User: The target is a Mor transcription activator domain-containing protein from the Terrabacteria group.

Target sequence: MSYIRAIDVLPEELIDKIQNYVDGEYIYIPRKEVNRKAWGEMTKSKEEIAARNMEIYKKYKSGVSITSLSEVYYLSPKSIQKIIAKIKAENK

Starting nanobody, numbered sequentially: QVQLVESGGGLVQPGGSLRLSCAASGFIFSRYLMNWYRQVPGQGLEWVTSINNKGKAIYADSVKGRFTVSRDNPKSTVSLQMNSLKPEDTGVYYCMARRIRGYPSYHWGQGTQVTVSS

This is the structural model for those sequences.
Amino acid sequence: MSYIRAIDVLPEELIDKIQNYVDGEYIYIPRKEVNRKAWGEMTKSKEEIAARNMEIYKKYKSGVSITSLSEVYYLSPKSIQKIIAKIKAENK
Amino acid sequence: QVQLVESGGGLVQPGGSLRLSCAASGFIFSRYLMNWYRQVPGQGLEWVTSINNKGKAIYADSVKGRFTVSRDNPKSTVSLQMNSLKPEDTGVYYCMARRIRGYPSYHWGQGTQVTVSS
Repeated sequence: MSYIRAIDVLPEELIDKIQNYVDGEYIYIPRKEVNRKAWGEMTKSKEEIAARNMEIYKKYKSGVSITSLSEVYYLSPKSIQKIIAKIKAENK
Repeated sequence: QVQLVESGGGLVQPGGSLRLSCAASGFIFSRYLMNWYRQVPGQGLEWVTSINNKGKAIYADSVKGRFTVSRDNPKSTVSLQMNSLKPEDTGVYYCMARRIRGYPSYHWGQGTQVTVSS
């Protein structure tokens, strides 16, 4: 299991507020009893991730290499390839 | 409050040059992929170039070799040097910030008009 960085999952504004209390330290965020879905509230992020993936696909169609997209977006070449393949399949 | 403000647009003759600037505020600039898009008359929104927080730039084939994107993270600005302009480069140029990692978000500027006409 790898650590989850706050910058990877939380809005910038919320990170800034947290830094008023803890900065540069590990903190545990306990699970909500009633709603595991708090992590799954990334469903709004699903739409934004889909928009990003479409941006990646369009740039690929414009001639940008998978290697360059990987470097720009900080995604592995395999992830870029999966994104491209999925959108191509949806366009059929 | 997040703001992206483009400037530097104008009227220029074919073969001329312009330099666009986008000033950003209200977010941590160094965490964002910066993009230029353009709305060309009679066409949809077209991607022009992107530059990540470490300065890696990518370009659409139609502008490669003529346009150069740069960013200044301390000043929270991104610039687009446009050389050898053609009439087909005419459009409204938008600055767009896409968060690179973490919670996905994006912000758009209001645009600046570039007109290339003899």

Advisor: Every structure and binding effect discussed here is a computed prediction, not a measurement.

User: The first candidate is R98E/I100L, in the binder's CDR3. What does it do?

Advisor: R98 starts against target R52, forming a salt bridge with E55, while I100 rests on target Y74. The pair is predicted to be beneficial and becomes the working design. E98 bridges to target K59 and hydrogen-bonds to Y73, L100 stays on Y74, and binder Y37 gains a hydrogen bond to target E55. The new polar links may outweigh placing an acid near E55, though neither change is tested alone.

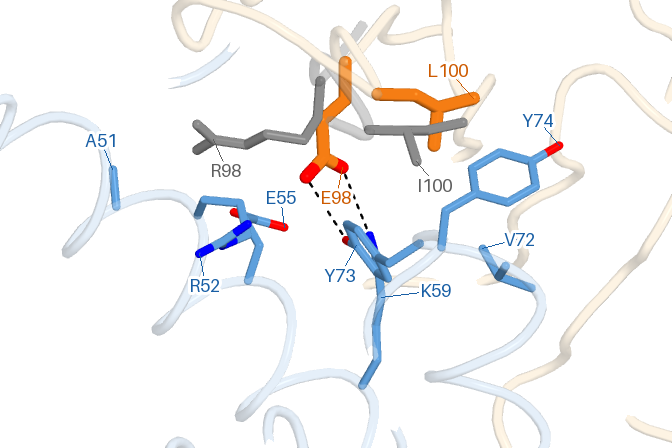
R98E/I100L near target E55, K59, Y73 and Y74, with old side chains gray, new ones orange and target residues blue. Throughout, dashed lines are the polar contacts of just the one model drawn; a bond that most other predictions lack is treated as absent in the text.

User: What about R31Y/L33I, in CDR1?

Advisor: R31 pairs with target D16 and hydrogen-bonds to Q19, and L33 lies against target V72 and Y73. The predicted effect is neutral, so the working design stays. Y31 finds no lasting partner, while I33 keeps the leucine's contacts. The arginine's polar links appear dispensable.

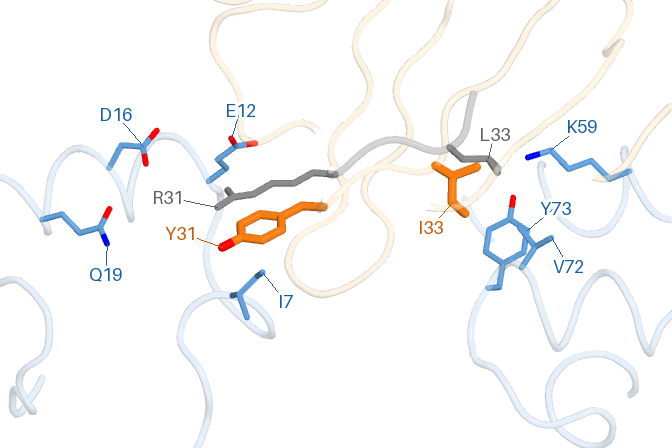
R31Y/L33I with target D16, Q19, V72 and Y73.

User: And S50R/Y59P/R99W?

Advisor: In CDR2, S50 grazes target K59 and binder Y59 grazes target S62 and V64; in CDR3, R99 just reaches target D16. This candidate is a large predicted loss and is dropped. No reliable binding mode emerges. An arginine facing K59, or a proline disturbing the binder's strand, could be responsible.

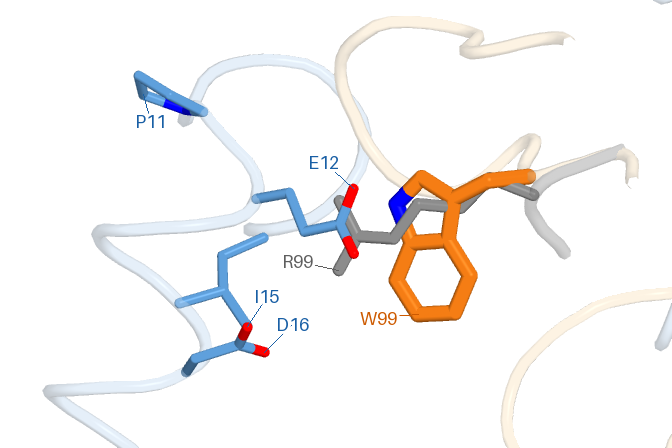
R99W laid onto the earlier pose, near target P11, E12, I15 and D16.

User: How does R31H/I58L fare?

Advisor: R31 holds target D16 and Q19, and I58, in CDR2, sits on target V64 and V72. Predicted affinity is lower, so neither change is kept. The binder's placement is too uncertain to read contacts from. Since the earlier candidate gives up R31 at no evident cost, I58L is the likelier cause.

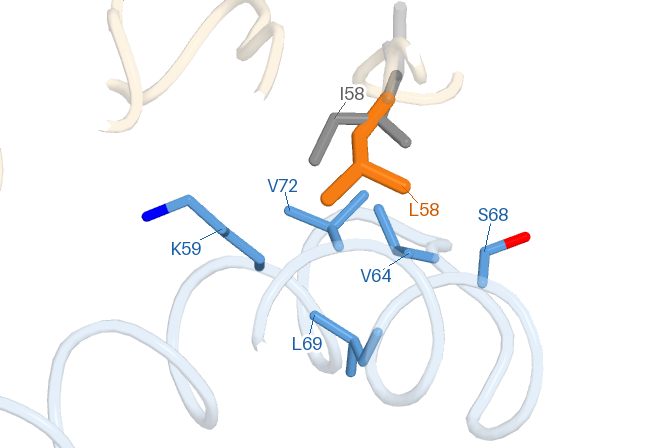
I58L beside target V64, S68, L69 and V72.

User: What happens with E98K alone?

Advisor: E98 engages target K59 and Y73, close to the like-charged E55. Reversing its charge is predicted to destabilize the complex, and glutamate stays. K98 forms a salt bridge with target E55 but abandons K59 and Y73, and the hydrogen bonds from binder N35 to K59 and binder Y37 to E55 disappear. That network seems worth more than simply matching the charge of E55.

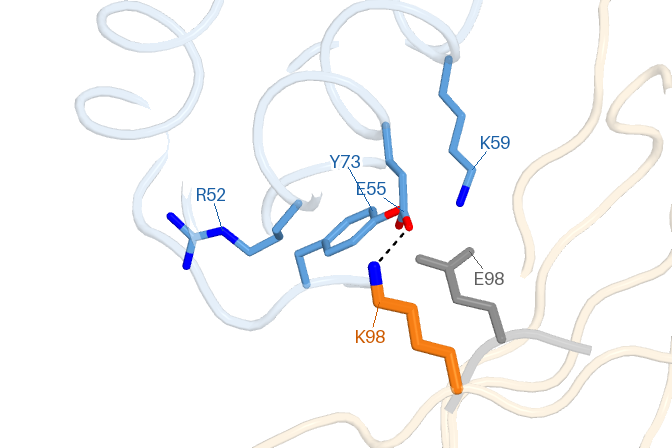
E98K among target R52, E55, K59 and Y73.

User: What does L33M/I58L do?

Advisor: Both residues touch target V72, with L33 also on Y73 and I58 on V64. The candidate ranks lower and is set aside. M33 and L58 keep those partners, and L58 adds target S68, but binder N35 loses its hydrogen bond to target K59 and N52 loses its bond to the target's E71 backbone. Reshaping this hydrophobic contact may pull the neighboring polar groups out of line.

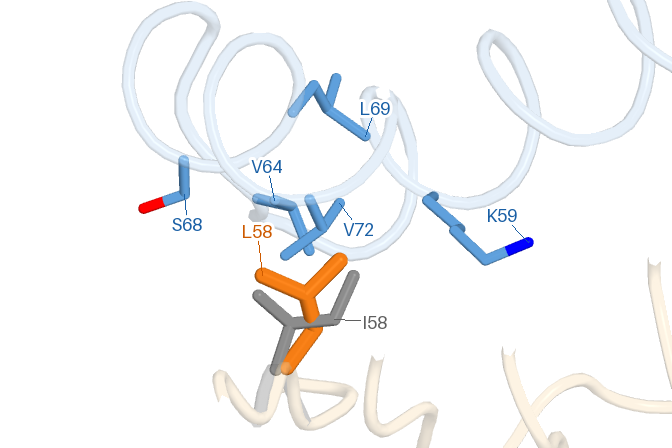
I58L near target V64, S68 and V72, with the old binder laid onto the new pose.

User: And I58L/Y103W?

Advisor: I58 covers target V64 and V72, while Y103, in CDR3, contacts target P11 and E48. The combination is predicted to be deleterious and is not carried forward. W103 moves to target S45, L58 again adds S68, and binder N35 and N52 lose the same hydrogen bonds. The repetition points to leucine's different branching at 58, although I58L never appears alone.

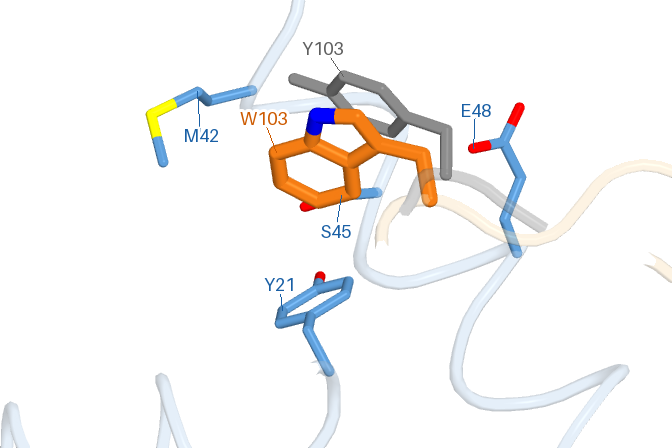
Y103W near target S45 and E48, with the old binder laid onto the new pose.

User: What is predicted for L33V/R99H?

Advisor: L33 leans on target V72 and Y73, and R99 only brushes target D16. Predicted affinity is far lower, leaving the working design in place. The binder has no dependable pose. Valine may be too short to fill the space that leucine or isoleucine occupies, but R99 could also matter in ways its faint contact does not reveal.

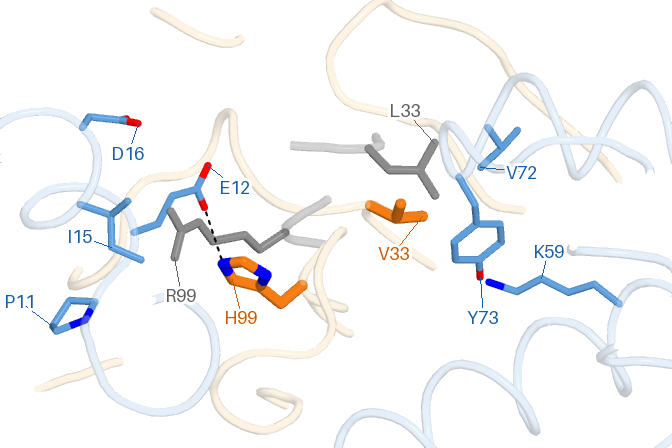
L33V/R99H with target D16, V72 and Y73.

User: How about N35P/P104T?

Advisor: N35, in CDR1, hydrogen-bonds to target K59, and P104, in CDR3, rests on target E48. Together the changes are predicted to destabilize the complex severely, and both are discarded. No clear docking arrangement remains. Proline at 35 cannot make that hydrogen bond and may distort the strand, while losing proline at 104 may loosen the loop.

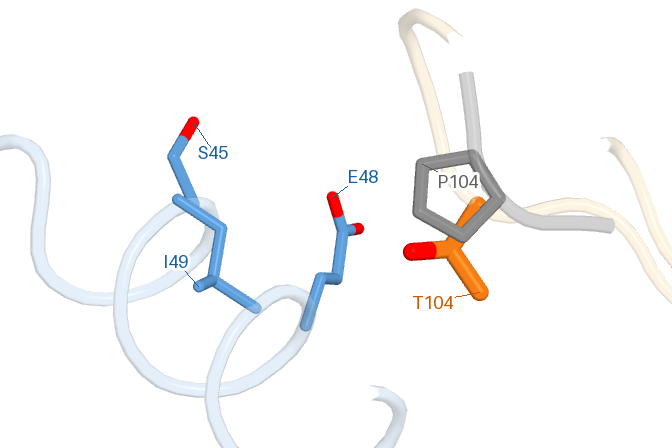
P104T beside target S45, E48 and I49.

User: What does R31L do by itself?

Advisor: It replaces the arginine that reaches target D16 and Q19. The result is a predicted gain, and this becomes the working design. L31 has no persistent target contact, but the pose shifts, bringing binder E98 against target E55 and binder Y106 against target A51. The benefit seems indirect, and the contacts do not explain why leucine helps when the tyrosine and histidine candidates do not.

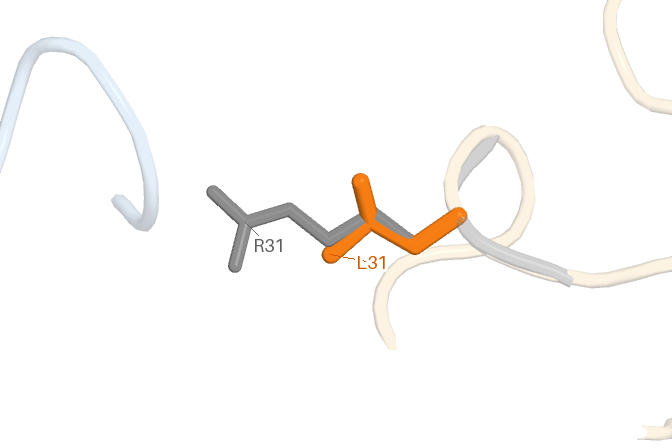
R31L with the old binder laid onto the new pose and no target residue close enough to draw.

User: And F27L/I28L/Y103L?

Advisor: In CDR1, F27 has no regular partner and I28 skims target E25; Y103 now lies on target S45. Predicted affinity is essentially unchanged, so the changes are not adopted. L27 remains unengaged, L28 settles against E25, and L103 keeps S45. Neither aromatic ring seems essential here.

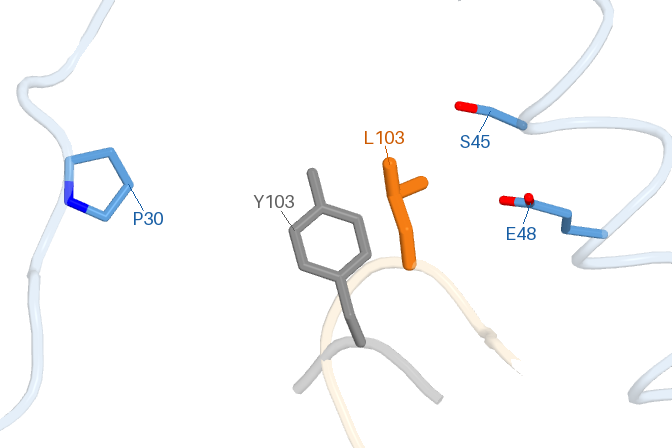
Y103L near target P30, S45 and E48.

User: What about N53R/I58A, in CDR2?

Advisor: N53 lies against target Y74 and hydrogen-bonds to it, while I58 contacts target V64, S68 and V72. This candidate ranks far lower and is rejected. Its pose is unresolved. Alanine probably leaves the valines poorly covered and arginine may not fit beside Y74, but the two effects cannot be separated.

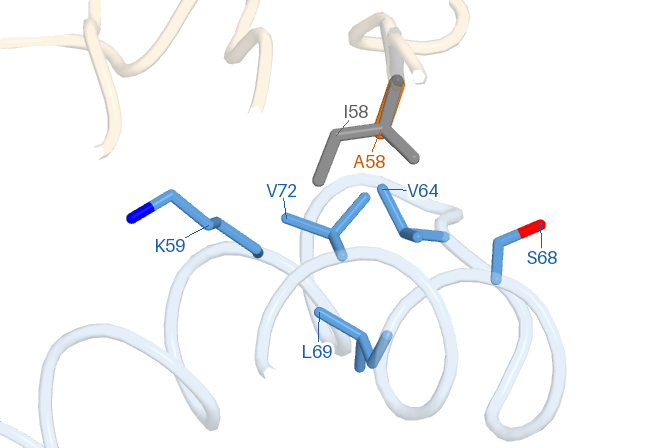
I58A laid onto the earlier pose, near target V64, S68 and V72.

User: How does I28T/K54R/Y106F compare?

Advisor: I28 lightly touches target E25, and K54, in CDR2, rests on target Y74. Y106, in CDR3, contacts target A51 and hydrogen-bonds to the R52 backbone. The set is predicted to stabilize the complex, making it the working design. T28 has no stable contact, R54 stays on Y74, and F106 lies against both A51 and R52. Binder G102 also gains a backbone hydrogen bond with target Y21. A better-seated CDR3 may be the reason, but no single change can be credited.

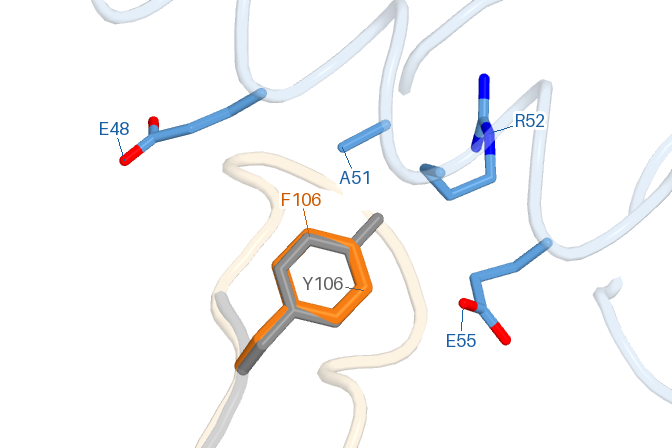
Y106F near target A51, R52 and E55, with the old binder laid onto the new pose.

User: What happens with S50W/K56N/L100Y?

Advisor: S50 sits at the edge of target K59. K56, in CDR2, forms a salt bridge with target E71 and touches V72, and L100 nestles against target Y73 and Y74. A large loss is predicted, so the working design stands. The binder cannot be placed with confidence. Bulky rings may crowd the interface just as the salt bridge is removed; both candidates that enlarge S50 fare poorly, though always alongside other changes.

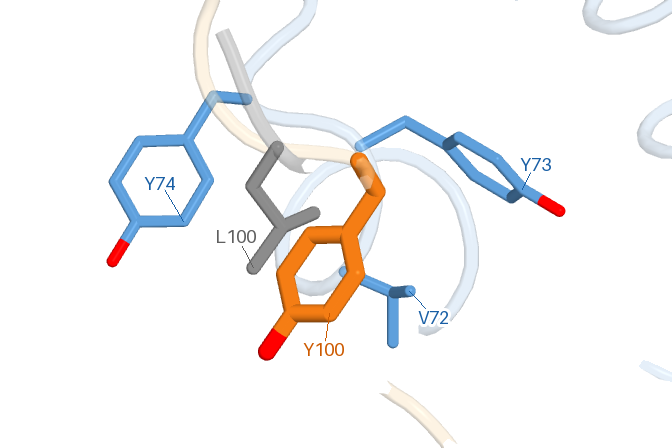
L100Y beside target V72, Y73 and Y74.

User: And K56Q/E98L/G102W?

Advisor: K56 pairs with target E71, E98 engages target K59 and Y73, and G102, in CDR3, bonds backbone to backbone with target Y21. The candidate is predicted to be strongly deleterious and goes no further. W102 keeps the backbone bond, but Q56 and L98 make only glancing contacts, and binder W47 and D61 lose hold of target S62. Removing the salt bridges to E71 and K59 is a plausible cause.

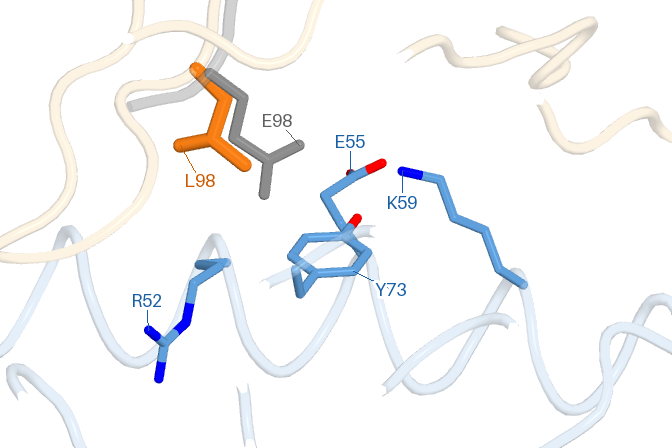
E98L among target R52, E55, K59 and Y73.

User: What does I58V/E98D do?

Advisor: It shortens both I58, on target V64 and V72, and E98, which reaches target K59 and Y73. Predicted affinity falls, and the longer residues stay. V58 retains both valines, but D98 only skims target R52 and Y73, and binder N35 loses its bond to K59. Aspartate seems too short to make the salt bridge, suggesting that reach matters as well as charge.

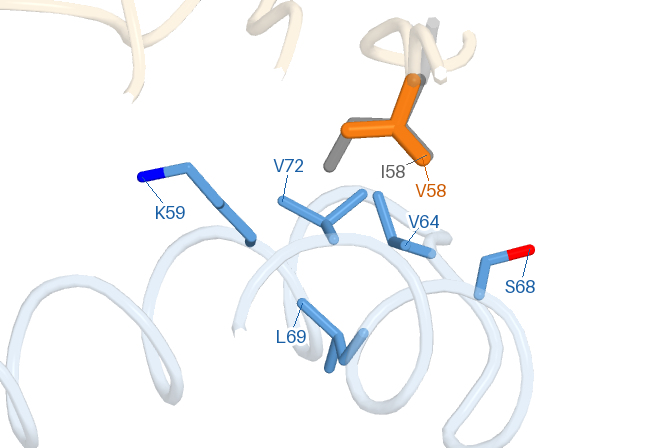
I58V near target V64, S68, L69 and V72.

User: How about R101F/Y103R, in CDR3?

Advisor: R101 touches target Y74 and forms a salt bridge with E25, while Y103 now hardly reaches target Y21. This pair ranks higher and takes over as the working design. F101 contacts target Y21 and Y74, and R103 makes a salt bridge with target E48. An aromatic ring among tyrosines and a positive charge beside an acid may together outweigh losing the E25 bridge and binder G102's backbone bond.

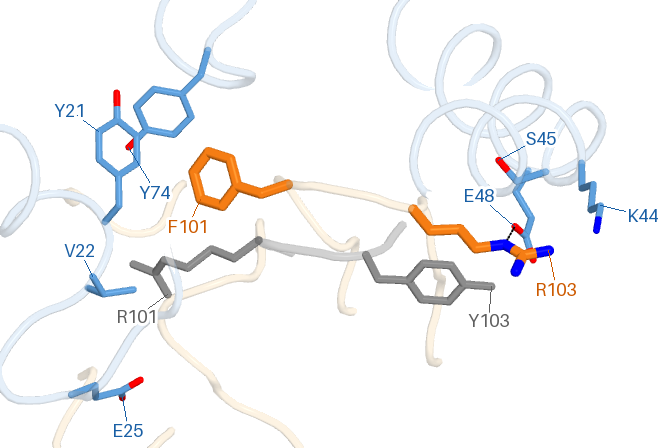
R101F/Y103R with target Y21, E25, E48 and Y74.

User: And S30T/N53D/S105E?

Advisor: S30, in CDR1, grazes target Y21, N53 hydrogen-bonds to target Y74, and S105, in CDR3, has no consistent partner. The changes are predicted to be neutral and are not kept. D53 preserves the asparagine's contacts, probably because it is similar in shape and can also accept a hydrogen bond. T30 and E105 make no lasting contact.

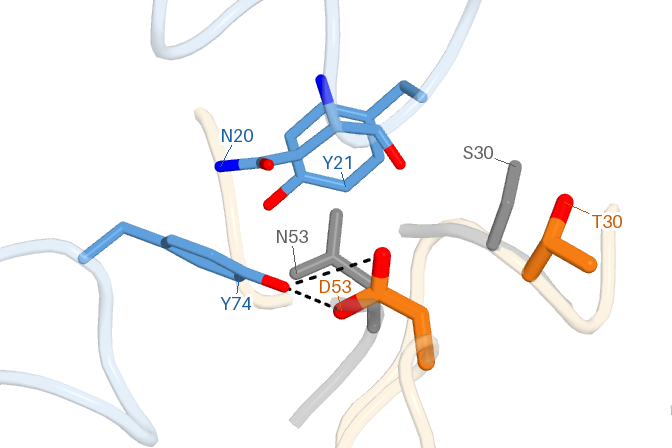
S30T/N53D near target N20, Y21 and Y74.

User: Which design is best overall, and what does this target want?

Advisor: The best carries I28T/R31L/K54R/R98E/I100L/R101F/Y103R/Y106F. It ranks far higher than the start, with a confidently predicted interface.

Its sequence is: QVQLVESGGGLVQPGGSLRLSCAASGFTFSLYLMNWYRQVPGQGLEWVTSINNRGKAIYADSVKGRFTVSRDNPKSTVSLQMNSLKPEDTGVYYCMAERLFGRPSFHWGQGTQVTVSS

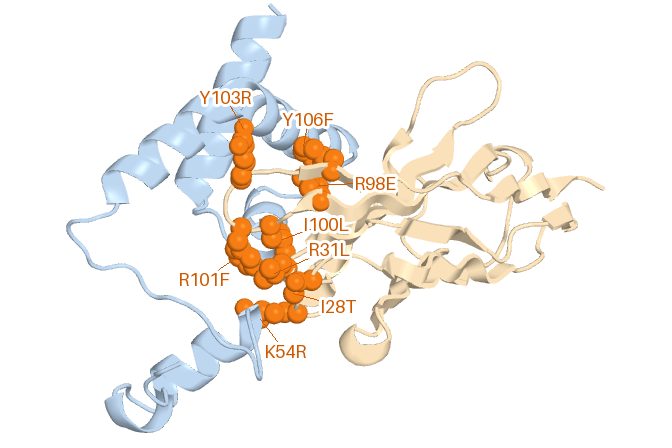
The whole final complex, with the target pale blue, the binder pale orange and side chains that differ from the start as orange spheres.

The predictions favor closely fitted hydrophobic side chains over target V64, V72, Y73 and Y74: leucine or isoleucine at binder 33, isoleucine at 58 and leucine at 100, with framework W47 alongside. In CDR3, they favor phenylalanine at 101 against target Y21 and Y74, and at 106 against target A51 and R52, although these arrive with other changes.

The clearest polar preference is glutamate at binder 98, long enough to reach target K59 and Y73, supported by binder N35 and Y37. The favored design also places K56 opposite target E71 and R103 opposite target E48, with binder N52 bonding to the target backbone. Binder 53 takes asparagine or aspartate beside target Y74, and 31 does best as leucine, without needing the salt bridge to target D16.

The predictions weigh against reversing, removing or shortening the acid at 98. More tentatively, since these changes come in groups, they disfavor replacing I58, K56 or R99, shrinking L33, adding bulk at 50, and putting proline at binder 35 or 59.